Engineer: The target is a Cthe-2314-like HEPN domain-containing protein from Bradyrhizobium: MAKEQSAASYLKPDQIEKIKETLSEIEPKYNRLMFAVTHRRYGTERSWEYAQHGYGRRLGTIKRCIENVFTLIAPDESAVPDRNVLHDAQINIQAFYANVYGCIDNLAWVWVYERGLESSIPRARVGFRSNNKELRAALSHEFRLYLESIDPWLEYLIEYRDALAHRIPLYIPPGNVRLKDTDEYNALSRRMTEALYSREDVSEYEMLSFEVEKLLVFQPLIAHSVKETTGRPVFHVQMLTDFVTVEEIGYKVLDELA

The starting binder is a nanobody: EVQLVESGGGLVQPGGSLRLSCAASGFTISYSYMSWVRQAPGKGLEWIGRITRIGFTFYNPSLKSLVTISRDNSKNTLYLQMNSLRAEDTATYYCARDKSFLFTVDEPEYDYWGQGTTVTVSS

This is the structural model for those sequences.
Amino acid sequence: MAKEQSAASYLKPDQIEKIKETLSEIEPKYNRLMFAVTHRRYGTERSWEYAQHGYGRRLGTIKRCIENVFTLIAPDESAVPDRNVLHDAQINIQAFYANVYGCIDNLAWVWVYERGLESSIPRARVGFRSNNKELRAALSHEFRLYLESIDPWLEYLIEYRDALAHRIPLYIPPGNVRLKDTDEYNALSRRMTEALYSREDVSEYEMLSFEVEKLLVFQPLIAHSVKETTGRPVFHVQMLTDFVTVEEIGYKVLDELA
Amino acid sequence: EVQLVESGGGLVQPGGSLRLSCAASGFTISYSYMSWVRQAPGKGLEWIGRITRIGFTFYNPSLKSLVTISRDNSKNTLYLQMNSLRAEDTATYYCARDKSFLFTVDEPEYDYWGQGTTVTVSS
């Protein structure tokens, strides 16, 4: 009787409402941040360029990636999306994370150029991570404490960028079997194997495959490896959260420049 | 140094309501994911739910209808509202700072814990 409630959508109605509200705030947040980035003075041409053409362009890109993913896969989606829809959403999620990383990198360079430290800090050591010790030592106490508080976020971001670029890429798992359906799924899977490989019965195989598809539910997760320790975030929530974090870091850097 | 201090526990009758508070110091609460966790006598830890940096909440499905997590950033304080309390809700309740910045289905890892506040549901 209540067994079909989890088959509707993974996210609950109140969560979906909050997600939609947060999504509607992204464009105004982007516009206000871009105004702050473009309507201030920079001490060098290079710091201006990294702020406006680096960070600013990437902000537009990550905003667009969020919009595309939400259009392709709505937060209330309960059915396994078409394969091409999943691939298109994955393209935008991968571009999103590459550019979120790029935003942070660009902001570090804005600060370095603004302070004239590009000859004092080796290029390979420019960044806001905990191991960027020279840069962190030169920051205000307040900003250094802030960065320490978000070190776990910075580490997750690096892990995703590294996985995407060098290891097992980010993807959206297409479907999962609910716990209550596991026995039925296993039984159908055994019958499919027997139909195809023991009896060579393509018609029975296709019929059983159709019944298996009825057992699959969609969960809007990002993954990259079955053995990774990073977890599998809910991408609707995570992308919005990561945009707001990039925005927050942007304002902190602008304050540090003043 | 990071500190989390829970308060608001006590004795409450079945069917009652209670709001717990968690005062944070040494960090800004809105920069982290925060969770509520409980431990009934003789039982293991049970995750109740979490709140993200943007105020999005996610709950243990078995508890969702009974609890609400919120925070007041101006007071650097996390709250747990509990309604329709039952005897099985008797536990020590902890707030914890989540090490992860991921909103996942997996159980979080925590780097800082409060000392806990005890809730007893008894007539």

How does it sit?

Analyst: The structures and binding outcomes here are all predictions, with no measurements behind them. Numbering runs sequentially along each chain, without an antibody scheme.

CDR1 and CDR2 lie against helices. Binder Y31 rests on target Y146 and E248, and binder R53 forms a salt bridge with that glutamate. Binder I54 covers target L240, T241 and V244, while binder F56 meets target K18, I19 and V237. CDR3 reaches from target W153, under binder F101, across a loop where the backbone of binder F103 hydrogen-bonds to that of target V234.

Engineer: Call the best design so far the parent. What does F101M/F103L do?

Analyst: It is predicted to bind better and becomes the parent. Binder M101 still lies on target I150 and W153, though it gives up target P152 and a backbone hydrogen bond to target Q238. Binder L103 keeps the phenylalanine's contacts, including backbone bonds to target V234 and Q238. Neither ring seems necessary, but the mutations can't be credited separately.

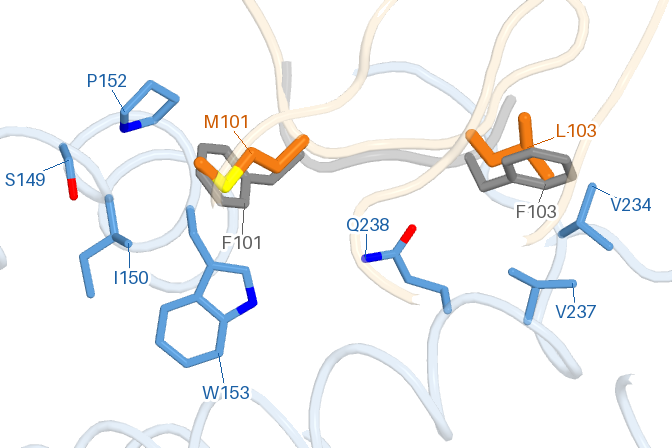
F101M and F103L near target W153, V234 and Q238, with old side chains gray, new ones orange and target residues blue. In every panel, a dashed line is a polar contact in that particular model; the discussion ignores those that don't recur across predictions.

Engineer: What about Y31W/K99W?

Analyst: Predicted affinity decreases, so the parent stays. Binder W31 keeps target Y146 but trades E248 for S149 and K252. Binder W99 leans on target P152, which the lysine only grazes. Elsewhere, binder L102 loses target P233 and Q238, and binder F58 loses target Q15. The bulky rings may shift how the loops sit.

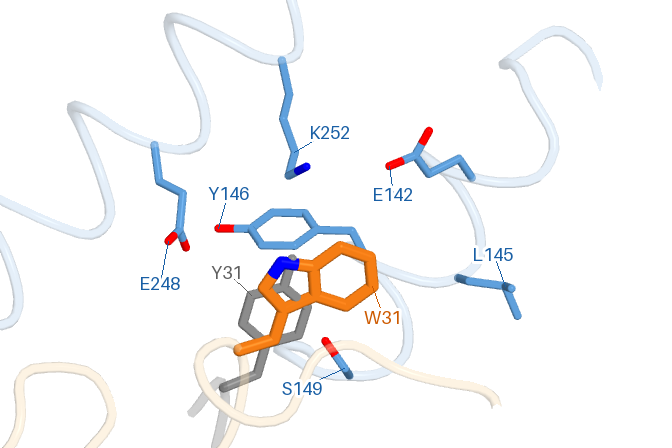
Y31W beside target Y146, S149, E248 and K252.

Engineer: And Y31D/I54Y/T57E/L102W?

Analyst: It is predicted to bind far worse and is dropped. No reliable pose emerges, so only the old contacts offer clues. Binder Y31 lies against target E248, which could repel an aspartate, and larger rings might crowd the sites that binder I54 and L102 occupy.

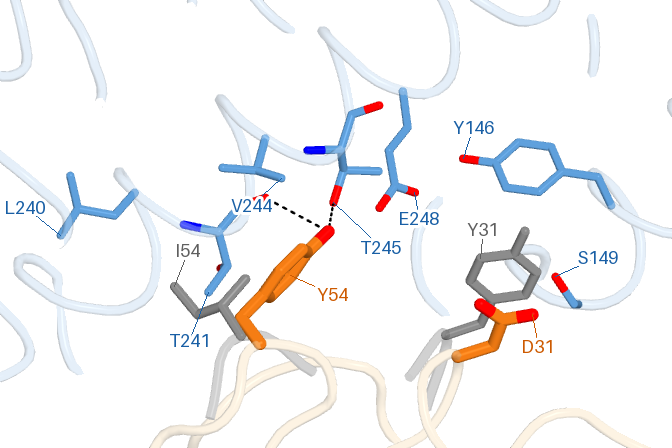
I54Y and Y31D with target Y146, L240, V244 and E248.

Engineer: How does R53Y/L103I fare?

Analyst: It is predicted to bind worse than the parent, which stands. Binder Y53 offers target E248 a hydrogen bond in place of the salt bridge. Binder I103 keeps its backbone pairing with target V234 but loses target V237 and the bond to Q238. Either the missing charge or the reshaped side chain could be responsible.

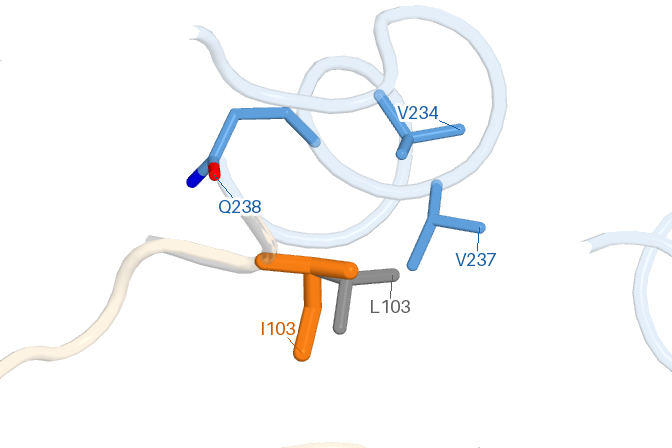
L103I next to target V234, V237 and Q238.

Engineer: What happens with F56E/S100R?

Analyst: Predicted affinity decreases, and neither is kept. Binder E56 retains the ring's neighbours and bonds to the backbone of target I19, while binder R100 bonds to that of target T230. However, binder L102 loses target P233 and Q238. Placing a carboxylate beside nonpolar target I19 and V237 may cost more than the new bonds repay.

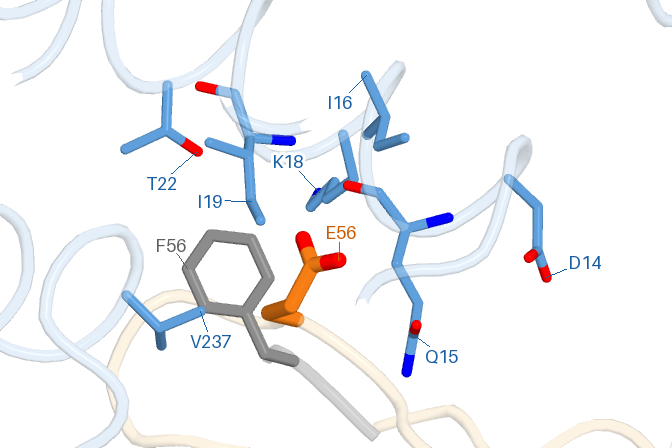
F56E among target Q15, K18, I19 and V237.

Engineer: And T52I/F58Y?

Analyst: Predicted affinity is essentially unchanged, so the parent remains. Binder I52 brushes target V237 and T241, where threonine has no lasting contact. Binder Y58 keeps target Q15 but leaves V237. A salt bridge appears between binder K64 and target D14, while binder I54 loses target L240. The gains and losses may cancel.

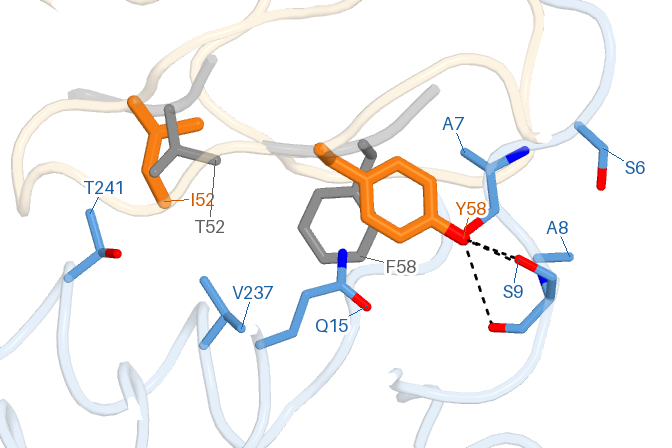
F58Y and T52I with target Q15, V237 and T241.

Engineer: What is the effect of G55I/K99Y/M101I/T104D?

Analyst: Predicted affinity decreases steeply, and none of it is kept. There is no dependable pose to explain why. In the parent, binder G55 and K99 only skim target K18 and P152, respectively. Binder M101 lies on target I150 and W153 and binder T104 on target G231, so branching or charge there might disturb CDR3.

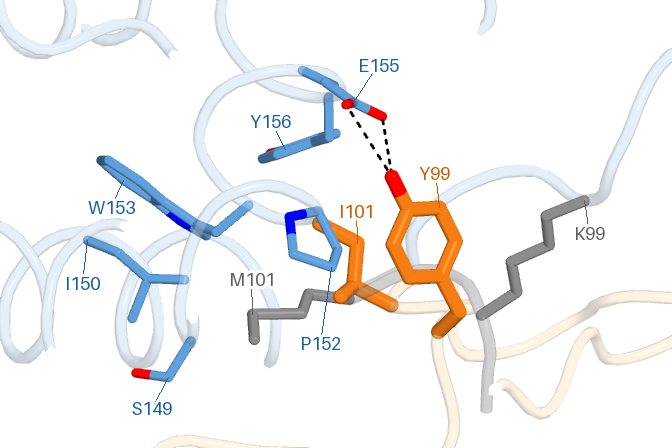
M101I and K99Y near target I150, P152 and W153.

Engineer: What does T52I/L103V give?

Analyst: It is predicted to bind far better and is the new parent. Binder V103 preserves the backbone bonds, and its packing moves from target V234 and V237 to V237 and Q238. Binder I52 lightly touches target V237 and T241. Binder T57 gains a hydrogen bond to target Q15, and binder Y59 and K64 reach target K12, although binder R53 loses its bond to target T245.

T52I also appears in the neutral trial, which points toward valine without isolating it. A shorter side chain may let the paired backbones settle more comfortably.

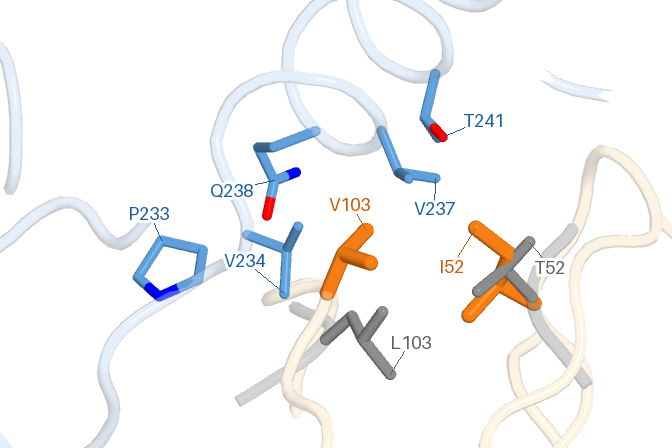
L103V and T52I with target V234, V237, Q238 and T241.

Engineer: How about R53T/I54L/L102I/V103L?

Analyst: This one is predicted to bind worse and is set aside. Binder T53 loses the salt bridge to target E248. Binder L54 leaves target L240, though its backbone bonds to target K18. Binder I102 loses target Y160 and G231, and binder L103 returns to its earlier contacts. Lost charge pairing and thinner packing are both plausible causes.

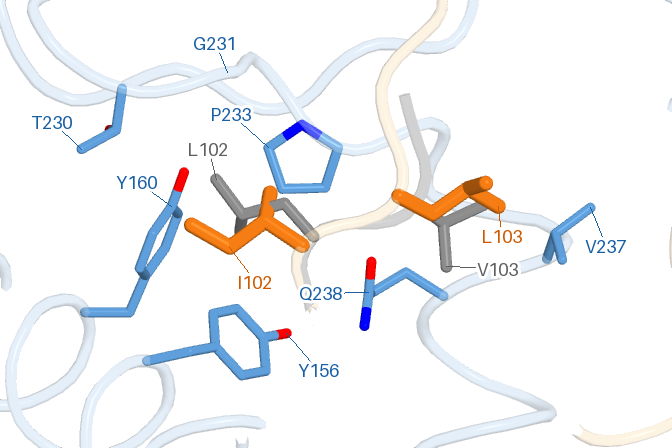
V103L and L102I near target Y156, Y160, P233 and V237.

Engineer: And R53L/V103W?

Analyst: Predicted affinity decreases sharply, leaving the parent in place. Binder L53 still touches target T241 but cannot pair with E248. Binder W103 keeps the backbone bonds, yet lies on target Y10 and V234 instead of V237 and Q238. The indole may be too large for valine's site, compounding the lost salt bridge.

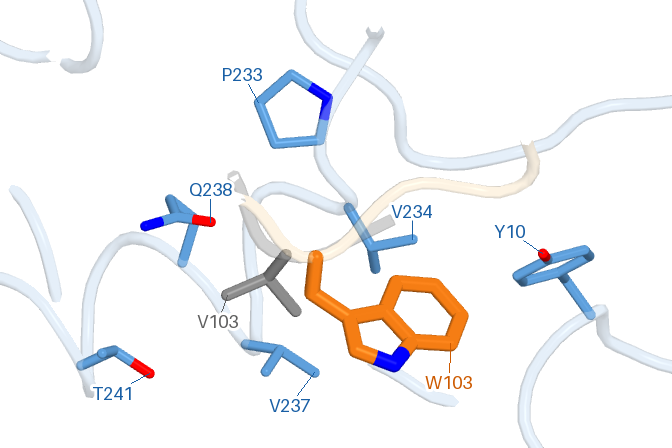
V103W with target Y10, V234, V237 and Q238.

Engineer: What comes of Y33S/F56L/L102F/V105T?

Analyst: It is predicted to bind worse, so nothing carries forward. Binder S33 loses the tyrosine's light touch on target Q238 and T241. Binder L56 and F102 keep most of the old partners, and binder T105 adds a hydrogen bond to target Y10. Binder F58 comes off target L11 and V237, but the contacts single out no cause.

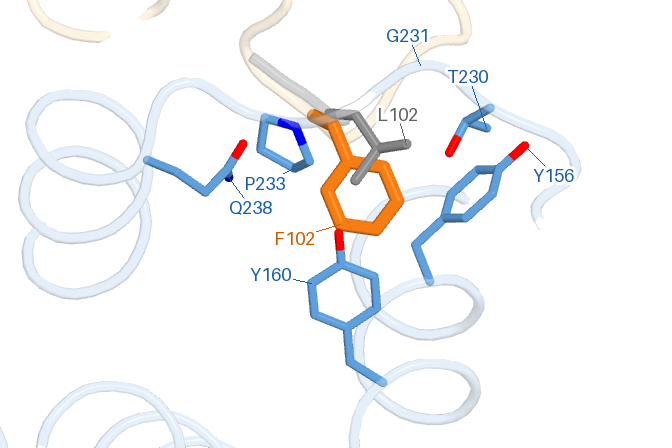
L102F beside target Y156, Y160, P233 and Q238.

Engineer: What about F58V/Y59M/V105M/D106E?

Analyst: Predicted affinity increases, making this the parent. Binder M105 spans target Y10, L11 and V234, where valine meets only Y10. Binder V58 gives up target L11 and V237, binder M59 leaves target K12, and binder position 106 has no stable contact before or after. The longer methionine at 105 may be taking over target L11 from the lost ring, though its effect isn't isolated.

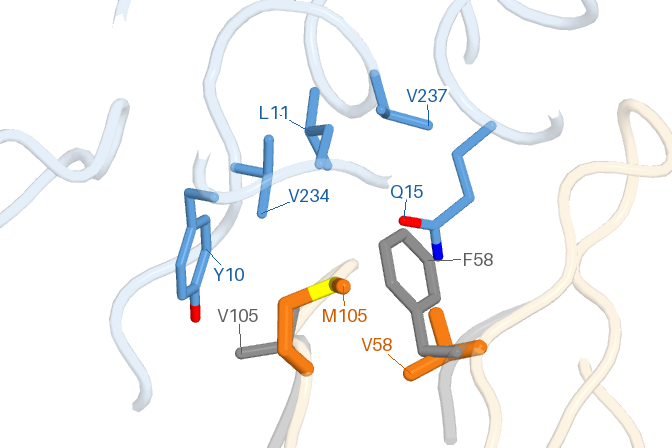
V105M and F58V near target Y10, L11, Q15 and V234.

Engineer: How does M101N/V103F compare?

Analyst: It is predicted to bind far worse, and the parent holds. Binder N101 stays on target W153 but loses P152. Binder F103 keeps the backbone bonds while its packing shifts from target Q238 to V234, which binder M105 no longer reaches. A polar amide may suit the proline and tryptophan poorly, and the ring may crowd binder M105.

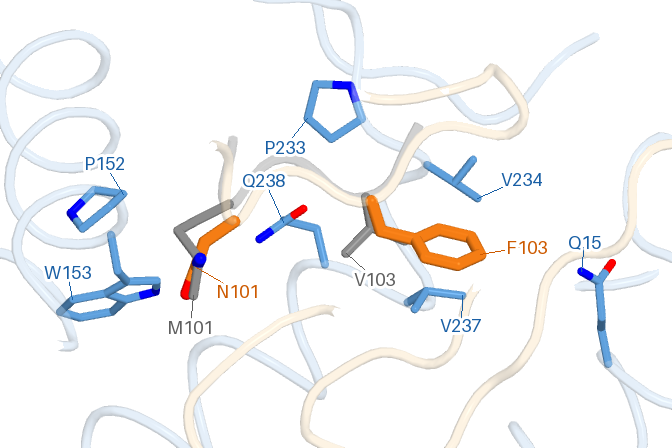
V103F and M101N with target P152, W153, V234 and Q238.

Engineer: And L102H/M105V?

Analyst: Predicted affinity decreases, so both are discarded. Binder H102 adds a hydrogen bond to target Y160 and exchanges target G231 for T230. Binder V105 retreats to target Y10 alone. That fits the idea that methionine's reach matters, although the more polar histidine could also contribute.

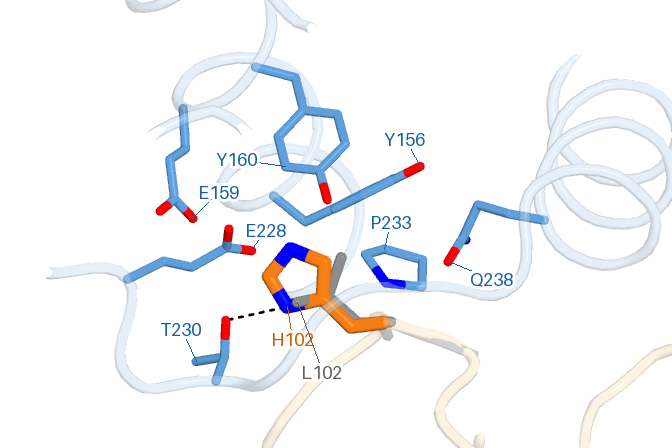
L102H among target Y156, Y160, T230 and P233.

Engineer: What does G55W/M101E/L102T/V103I do?

Analyst: It is predicted to bind worse and isn't kept. Binder W55 only skims target K18, as glycine does. Binder E101 adds target Y156, binder I103 adds target T241, and binder T102 loses target G231. Binder I54 also loses its backbone bond to target K18. Most contacts survive, so the cost may come from setting polar side chains against a largely aromatic surface.

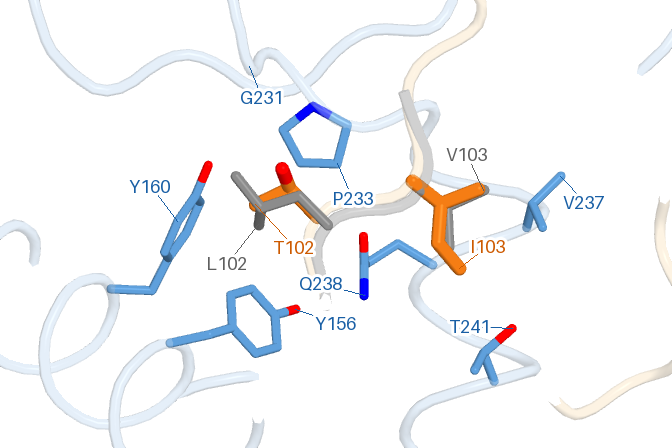
V103I and L102T near target Y156, Y160, V237 and T241.

Engineer: Which design ranks highest overall?

Analyst: The one carrying T52I/F58V/Y59M/F101M/F103V/V105M/D106E, which has a confidently modelled interface and is predicted to bind far better than the start: EVQLVESGGGLVQPGGSLRLSCAASGFTISYSYMSWVRQAPGKGLEWIGRIIRIGFTVMNPSLKSLVTISRDNSKNTLYLQMNSLRAEDTATYYCARDKSMLVTMEEPEYDYWGQGTTVTVSS

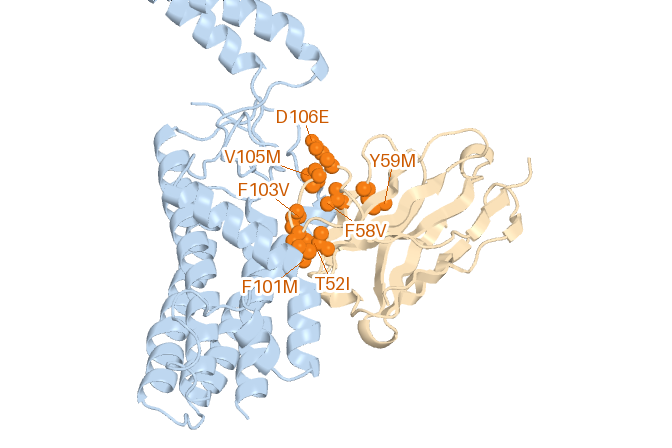
The whole final complex, with the target pale blue, the binder pale orange and side chains that differ from the start as orange spheres.

Engineer: So what does this target want from a binder?

Analyst: The predictions favor a CDR3 whose backbone at 103 bonds to target V234 and Q238, with a compact valine there. Around it they favor nonpolar side chains: methionine at 101 on target P152 and W153, leucine at 102 on target Y156, Y160 and P233, and methionine at 105 across target Y10, L11 and V234. In CDR2 they favor arginine at 53 facing target E248, with hydrophobic residues at 54 and 56, and in CDR1 tyrosine at 31.

They disfavor losing that salt bridge, bulky rings at 103, and polar or acidic groups at 56, 101 and 102, even when hydrogen bonds appear. Because the mutations come in groups, each of these preferences is an inference.